Scientist: The target is a CARDB domain-containing protein from Thermaceae: MRILHVCTGVMLMATSGLALQSPYHLKVLSWSCQLSPRDAWVRGTVRNIGDRPLQDVRASARVLGRGLRVATNSAPIRARILRPGETASFSVRVPTYFDSKRRCELGFRNPALIQIASLIPDPR

The starting design is an 83-residue minibinder: SIRLMIRNDADIDEFVAALLRSGALRGKKPGTLERFKAAIRRHLRDYGTAPTAAEEFLRRIRRRLRRIGIDADVIRDAIRALA

A model of the two together, with the target as the first chain:
């Protein structure tokens, strides 16, 4: 029920017929961020929930610290081609230059650095 | 909307390479390409590394692109094709 209450604040559920198609191509099934003094490890699994194969997908991670400090890295998911319905794991090490780490952010992009629309739950 | 996930110099190189492969930067000299990379690098300094809407990214650097002889609309169309 909590998700349904948030959905009343979510825009545009009753738009045109084409806009009713899900914009998301990926769904993260689970993920975690393990913070340590010199880096963070962002790991998890992702599924292609779209209708087209995705090639050379990379998981991209950001680690946010105090004072607007940000460290980033990316790594390929463990599938060169991720077909509809398929699942792959990912593991991204983010070296940091700061020790005041607060949270991690996860995203996915294609070889042209374009974000792949993804459903990403909170980390475990 | 289409969002770009450019974080650092390696990503800038990959982005420009993808645009080159698409044909969007056909005929541009190496010096123009380096100025384009510099414009992107400046954007990262000014606005950070969070994923950015492609339209907003192009709006922010349009004047610099014009100065170096790159048509922002050609880049926009290439990004849409590469999405």
């Amino acid at each position: 029920m909590r998700i349904l209450h948030v959905c009343t604040g979510v825009m545009l559920m009753a738009t045109s017929g084409l806009a009713l198609q899900s914009p998301y191509h990926l769904k993260v099934l689970s993920w975690s961020c393990q913070l340590s003094p010199r880096d963070a490890w962002v790991r998890g699994t992702v599924r292609n929930i779209g209708d087209r194969p995705l090639q050379d997908v990379r998981a991209s991670a950001r680690v946010l610290g105090r004072g607007l400090r940000v460290a980033t890295n990316s790594a390929p998911i463990r599938a060169r081609i991720l077909r509809p319905g398929e699942t792959a794991s990912f593991s991204v090490r983010v070296p940091t230059y700061f020790d005041s780490k607060r949270r991690c952010e996860l995203g996915f992009r294609n070889p042209a650095l374009i974000q792949i629309a993804s459903l990403i739950p909170d980390p475990r | 909307s289409i969002r770009l996930m450019i974080r650092n110099d390696a990503d800038i190189d990959e982005f420009v390479a993808a645009l080159l492969r698409s044909g969007a930067l056909r005929g541009k000299k190496p010096g123009t390409l380096e100025r384009f990379k510099a414009a992107i690098r400046r954007h990262l300094r000014d606005y950070g590394t969070a994923p950015t809407a492609a339209e907003e990214f192009l709006r922010r650097i349009r004047r610099r692109l014009r100065r170096i002889g790159i048509d922002a609309d050609v880049i926009r169309d290439a990004i849409r094709a590469l999405a």

How does it sit?

Colleague: Its opening strand and the loop after it run along the target, with backbone hydrogen bonds from binder Arg3 and Met5 to target Gln115 and Leu113. Its first and fourth helices cover the target's hydrophobic loop residues Ala112, Leu113 and Ile114. Every structure and binding verdict here is computed, not measured.

Scientist: Tell me whether L4N/A83V binds better or worse than the starting design.

Colleague: Far worse, by prediction. Binder Leu4 grazes target Leu113 and Ile114, and binder Ala83 rests on Ile114. The mutant has no reliable placement. Polar asparagine may destabilize the strand, or valine may crowd the contact.

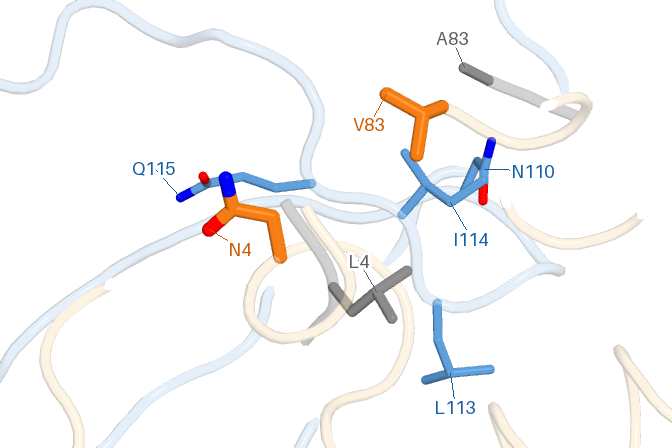
L4N/A83V overlaid on the earlier pose near target Leu113 and Ile114, with old side chains gray, new ones orange and target residues blue. Each close-up shows one of several predicted models, with close polar atoms joined by dashes; a bond that most other predictions lack is treated as absent in the text.

Scientist: Does R3A/A83I reduce affinity?

Colleague: Yes, predicted affinity falls sharply, and the docking becomes uncertain. Alanine could keep binder Arg3's backbone bond to target Gln115, but offers less side chain to lie against it. Isoleucine may be too bulky where binder Ala83 meets target Ile114.

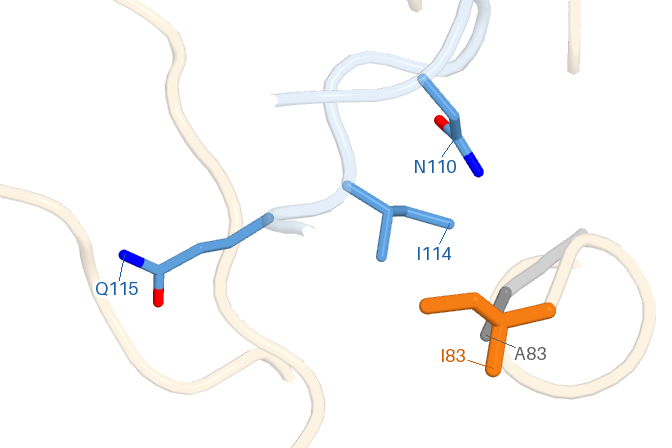
A83I overlaid on the earlier pose, with target Asn110, Ile114 and Gln115.

Scientist: Give a verdict on D11N/L82P: tighter, looser or the same?

Colleague: Much looser in the model, with no settled arrangement. Binder Asp11 lies against target Leu113, while binder Leu82 touches target Ala112 and hydrogen-bonds through its backbone to Asn110. Proline probably distorts that helix end, though losing the aspartate's charge could also matter.

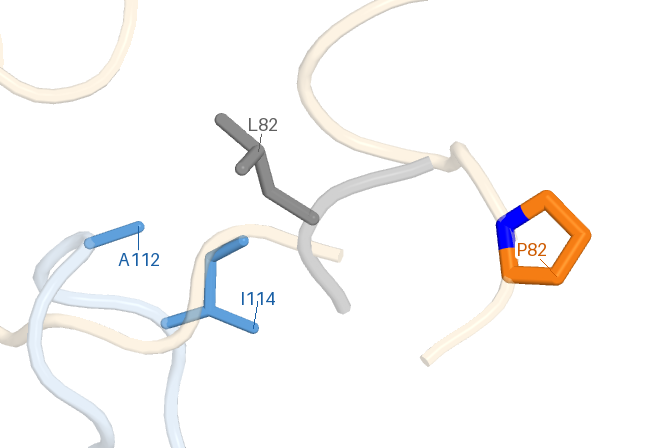
L82P overlaid on the earlier pose, with target Ala112 and Ile114.

Scientist: Does I79T/L82F compromise binding?

Colleague: Yes, severely, the prediction says. Binder Ile79 and Leu82 cover target Ile114 and Ala112. Threonine offers less hydrophobic surface and phenylalanine needs more room, so either could spoil the fit, but the new contacts are unresolved.

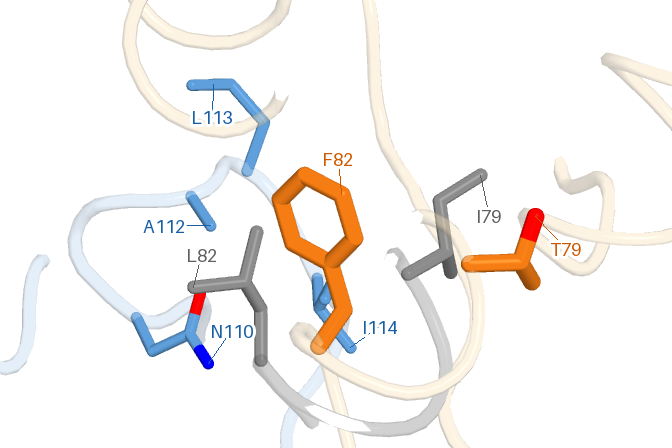
I79T/L82F overlaid on the earlier pose, with target Asn110, Ala112 and Ile114.

Scientist: Is M5R/T49E better or worse?

Colleague: Predicted binding is far worse, without a trustworthy pose. Binder Met5 nestles against target Gly107, Arg109 and Gln115, so arginine there would bring like charges together. Binder Thr49 hydrogen-bonds to target Arg62. Glutamate might suit that partner, but any benefit is hidden in this pair.

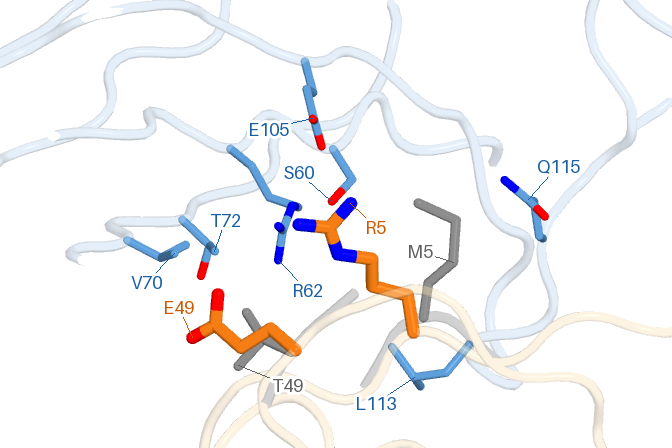
M5R/T49E overlaid on the earlier pose, with target Arg62, Leu113 and Gln115.

Scientist: Does I2M/D11W lower affinity?

Colleague: Yes, computed affinity drops steeply, and no clear pose emerges. Binder Ile2 only brushes target Ile114. I suspect the other replacement more, since tryptophan may not fit where binder Asp11 meets target Leu113.

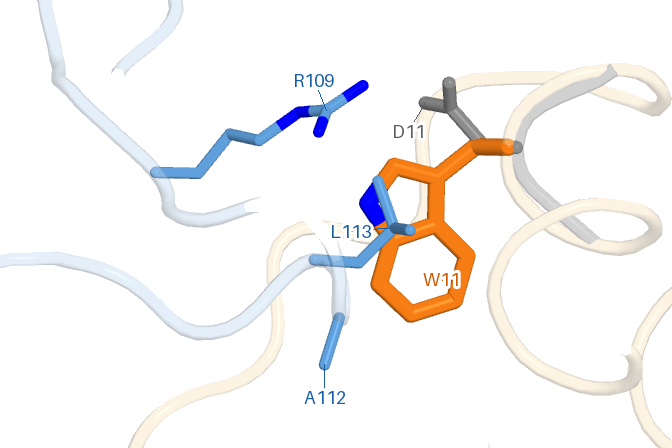
D11W overlaid on the earlier pose, with target Arg109, Ala112 and Leu113.

Scientist: Tighter, looser or the same for I79W/A83S?

Colleague: Much looser, as modelled, and its position is uncertain. Binder Ile79 and Ala83 both lean on target Ile114. A large ring and a polar hydroxyl may match that aliphatic side chain poorly.

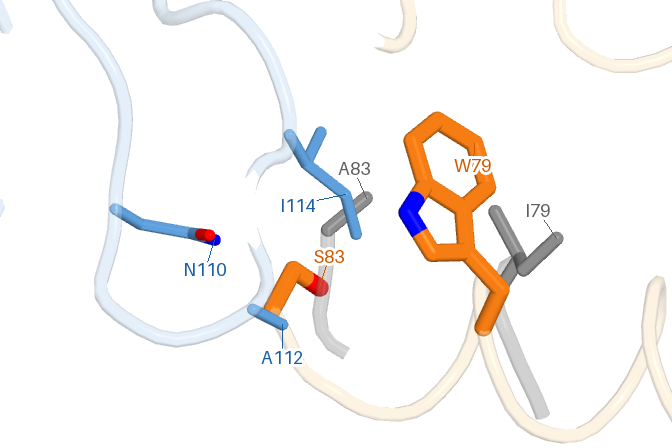
I79W/A83S overlaid on the earlier pose, with target Asn110, Ala112 and Ile114.

Scientist: Does L33A/A50E compromise binding?

Colleague: Yes, a large loss is predicted, with no dependable docking. Binder Leu33 has no lasting target contact and Ala50 only skims target Arg62, so contacts don't explain it. Shortening the leucine might weaken the binder's own fold around its second helix.

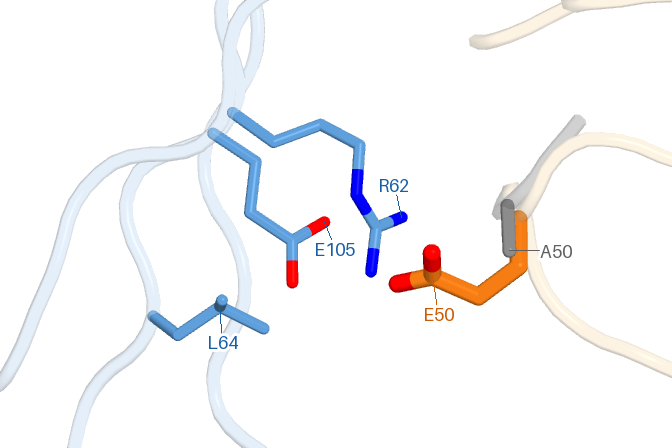
A50E overlaid on the earlier pose, with target Arg62, Leu64 and Glu105.

Scientist: Does R3M/I6T leave binding better or worse?

Colleague: Far worse, by prediction. Binder Arg3 lies along target Gln115, and binder Ile6 against target Leu113. The mutant can't be placed reliably, but threonine would plausibly give that leucine poorer hydrophobic cover.

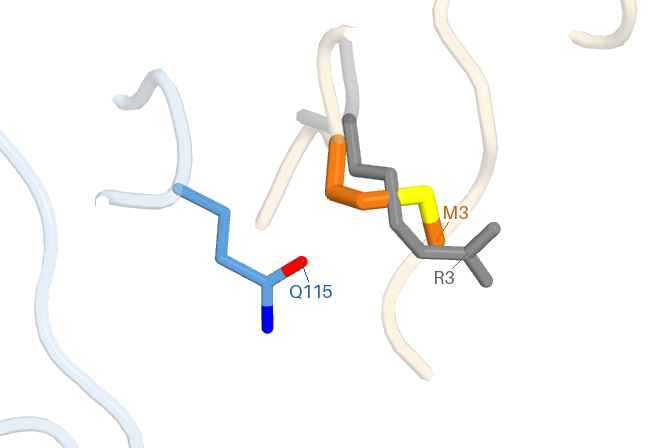
R3M overlaid on the earlier pose, with target Gln115.

Scientist: Does F15L/A83G reduce affinity?

Colleague: Yes, expected affinity is far lower, and the pose is unresolved. Binder Phe15 contacts target Leu113, and binder Ala83 contacts target Ile114. Both replacements remove nonpolar surface, which may leave gaps over that loop.

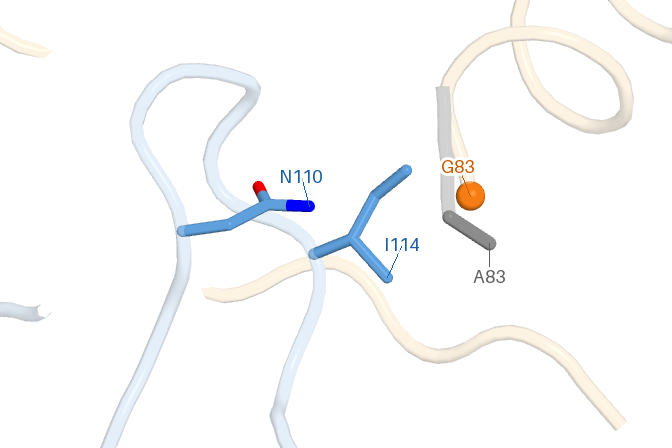
A83G, with target Asn110 and Ile114.

Scientist: What's the verdict on S1E/A18S?

Colleague: Much tighter in the prediction, so this becomes the current lead. Binder Ser18 keeps alanine's contact with target Ala112 and adds a hydrogen bond to the backbone of target Pro111. Elsewhere, binder Asp11 gains a salt bridge to target Arg109, while binder Glu14 and Pro51 settle against target Leu113 and Gln115, respectively. Binder position 1 makes no steady contact before or after, so the small hydroxyl anchoring the loop is the likelier cause, though it isn't isolated.

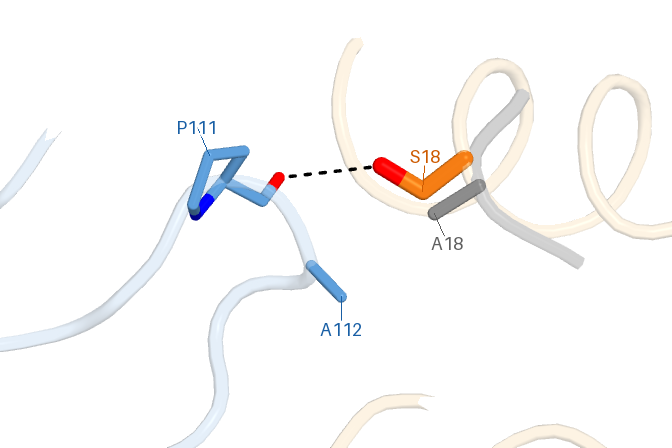
A18S, with target Pro111 and Ala112.

Scientist: Does adding A38R/A50E compromise binding relative to the current lead?

Colleague: No, it's a predicted improvement, and both replacements carry forward. Where alanine hardly reaches, binder Glu50 forms a salt bridge with target Arg62. Binder position 38 has no steady target contact either way, so the charge pairing probably helps. That also casts suspicion on L33A in the earlier pair, although the backgrounds differ.

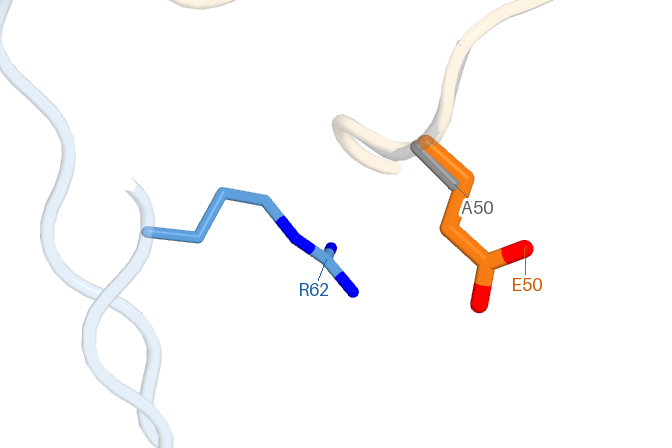
A50E, with target Arg62.

Scientist: Is D11Y/P51T better or worse than this new lead?

Colleague: Far worse in the model, with no convincing placement. Tyrosine cannot reproduce binder Asp11's salt bridge to target Arg109 and may crowd target Leu113. Threonine could also reshape the loop where binder Pro51 meets target Gln115.

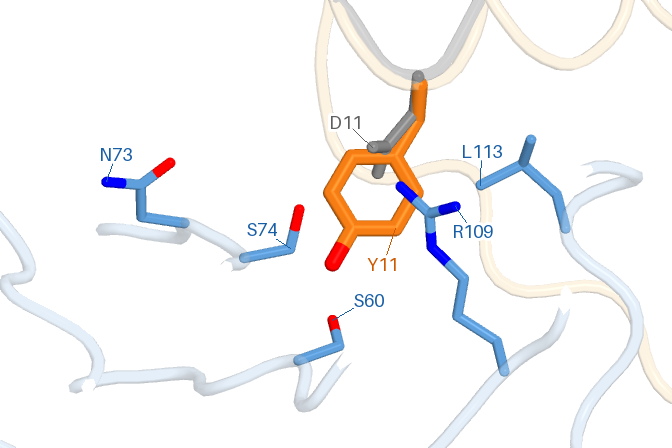
D11Y overlaid on the earlier pose, with target Ser74, Arg109 and Leu113.

Scientist: Does R7H/E14R reduce affinity?

Colleague: Yes, predicted affinity decreases. Binder Glu14's salt bridge to target Arg109 gives way to a positive charge near target Arg58 and Arg109, which is probably repulsive. Binder His7 touches target Ser60, Arg62 and Thr72, but lacks Arg7's hydrogen bond to Ser60. The binder also loses Glu50's salt bridge, Asn8's hydrogen bond to target Thr72 and Leu4's contact with target Ile114.

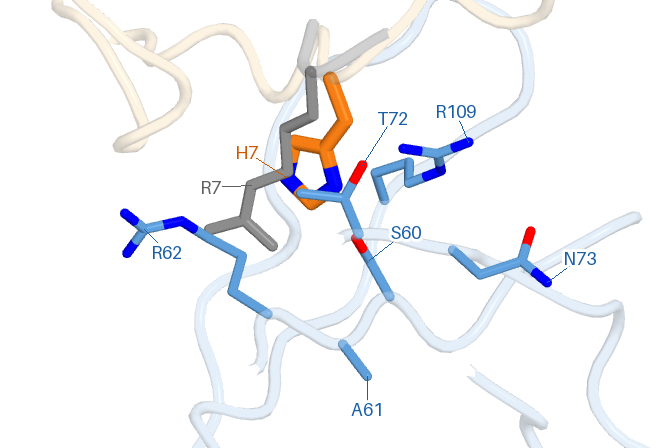
R7H, with target Ser60, Arg62 and Thr72.

Scientist: Is R3W/E50W tighter, looser or the same?

Colleague: Much looser, as computed. Binder Trp3 keeps the backbone bond and packing with target Gln115. Binder Trp50 lies against target Ser60 and Arg62, with a backbone hydrogen bond to the latter, but the salt bridge is gone. Binder Ile2 and Leu4 also come away from target Ile114, and binder Arg7 loses its bond to Ser60. The added bulk apparently doesn't repay those losses.

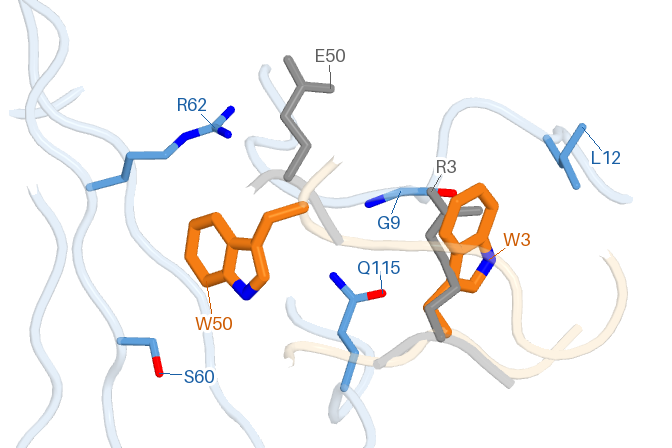
R3W/E50W, with target Ser60, Arg62 and Gln115.

Scientist: Does I6L/A83P compromise binding?

Colleague: Yes, greatly, by prediction, leaving no clear pose. Binder Ile6 and Ala83 sit against target Leu113 and Ile114. Both replacements stay nonpolar, so the trouble may be shape: leucine branches differently, and proline constrains the backbone.

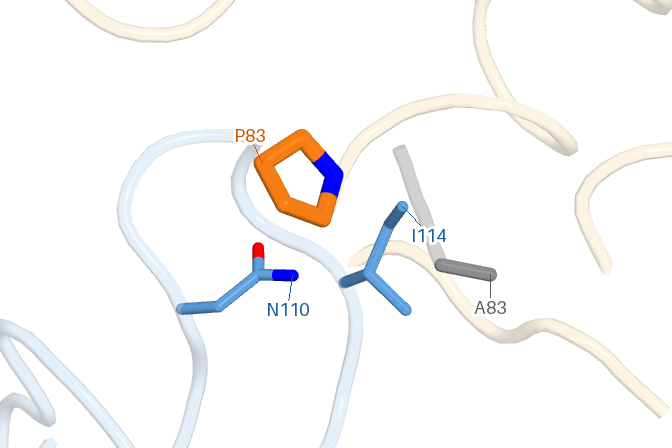
A83P overlaid on the earlier pose, with target Asn110 and Ile114.

Scientist: Tell me whether R7Q/E50A binds better or worse.

Colleague: Neither; predicted binding looks about equal, and the current lead stays. Binder Gln7 keeps the hydrogen bond to target Ser60 and contact with Thr72, without arginine's like charge beside target Arg62. Binder Ala50 gives up the salt bridge, and binder Ile2, Leu4 and Asn8 lose their contacts. Relief from repulsion may offset those losses.

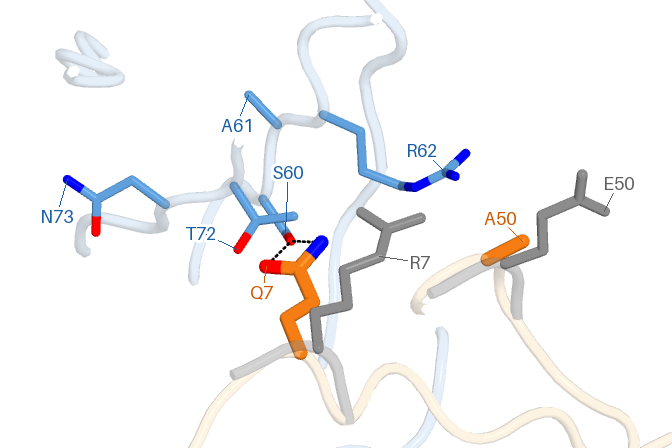
R7Q/E50A, with target Ser60, Arg62 and Thr72.

Scientist: Which design is best overall?

Colleague: The one carrying S1E/A18S/A38R/A50E, with a confidently modelled interface and far better predicted binding than the start: EIRLMIRNDADIDEFVASLLRSGALRGKKPGTLERFKRAIRRHLRDYGTEPTAAEEFLRRIRRRLRRIGIDADVIRDAIRALA

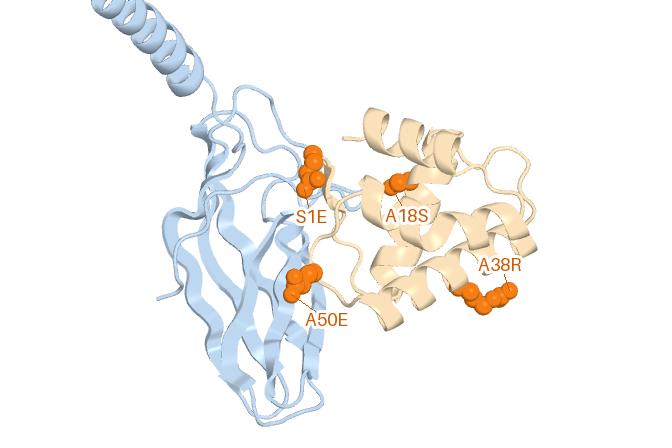
The whole final complex, with the target pale blue, the binder pale orange and the side chains of S1E/A18S/A38R/A50E as orange spheres.

Scientist: So what does this target want from a binder?

Colleague: The predictions favor closely fitted hydrophobic cover for its loop: binder Ile6 and Phe15 on target Leu113, binder Ile2, Leu4, Ile79 and Ala83 on target Ile114, and binder Leu82 on target Ala112. Backbone bonds from binder Arg3 and Met5 align the chains.

Around that patch, they favor acidic side chains at binder positions 11 and 14 for target Arg109, and a small hydrogen-bond donor at 18 for target Pro111's backbone. Near target Arg62, binder Glu50 with Arg7 does about as well as the neutral pairing of Ala50 with Gln7.

They disfavor positive charge near target Arg109, large rings at binder positions 11 and 50, proline at the binder's C-terminal end, and changes to the size or polarity of the hydrophobic cover. Because the replacements come in pairs, each single-position preference remains an inference.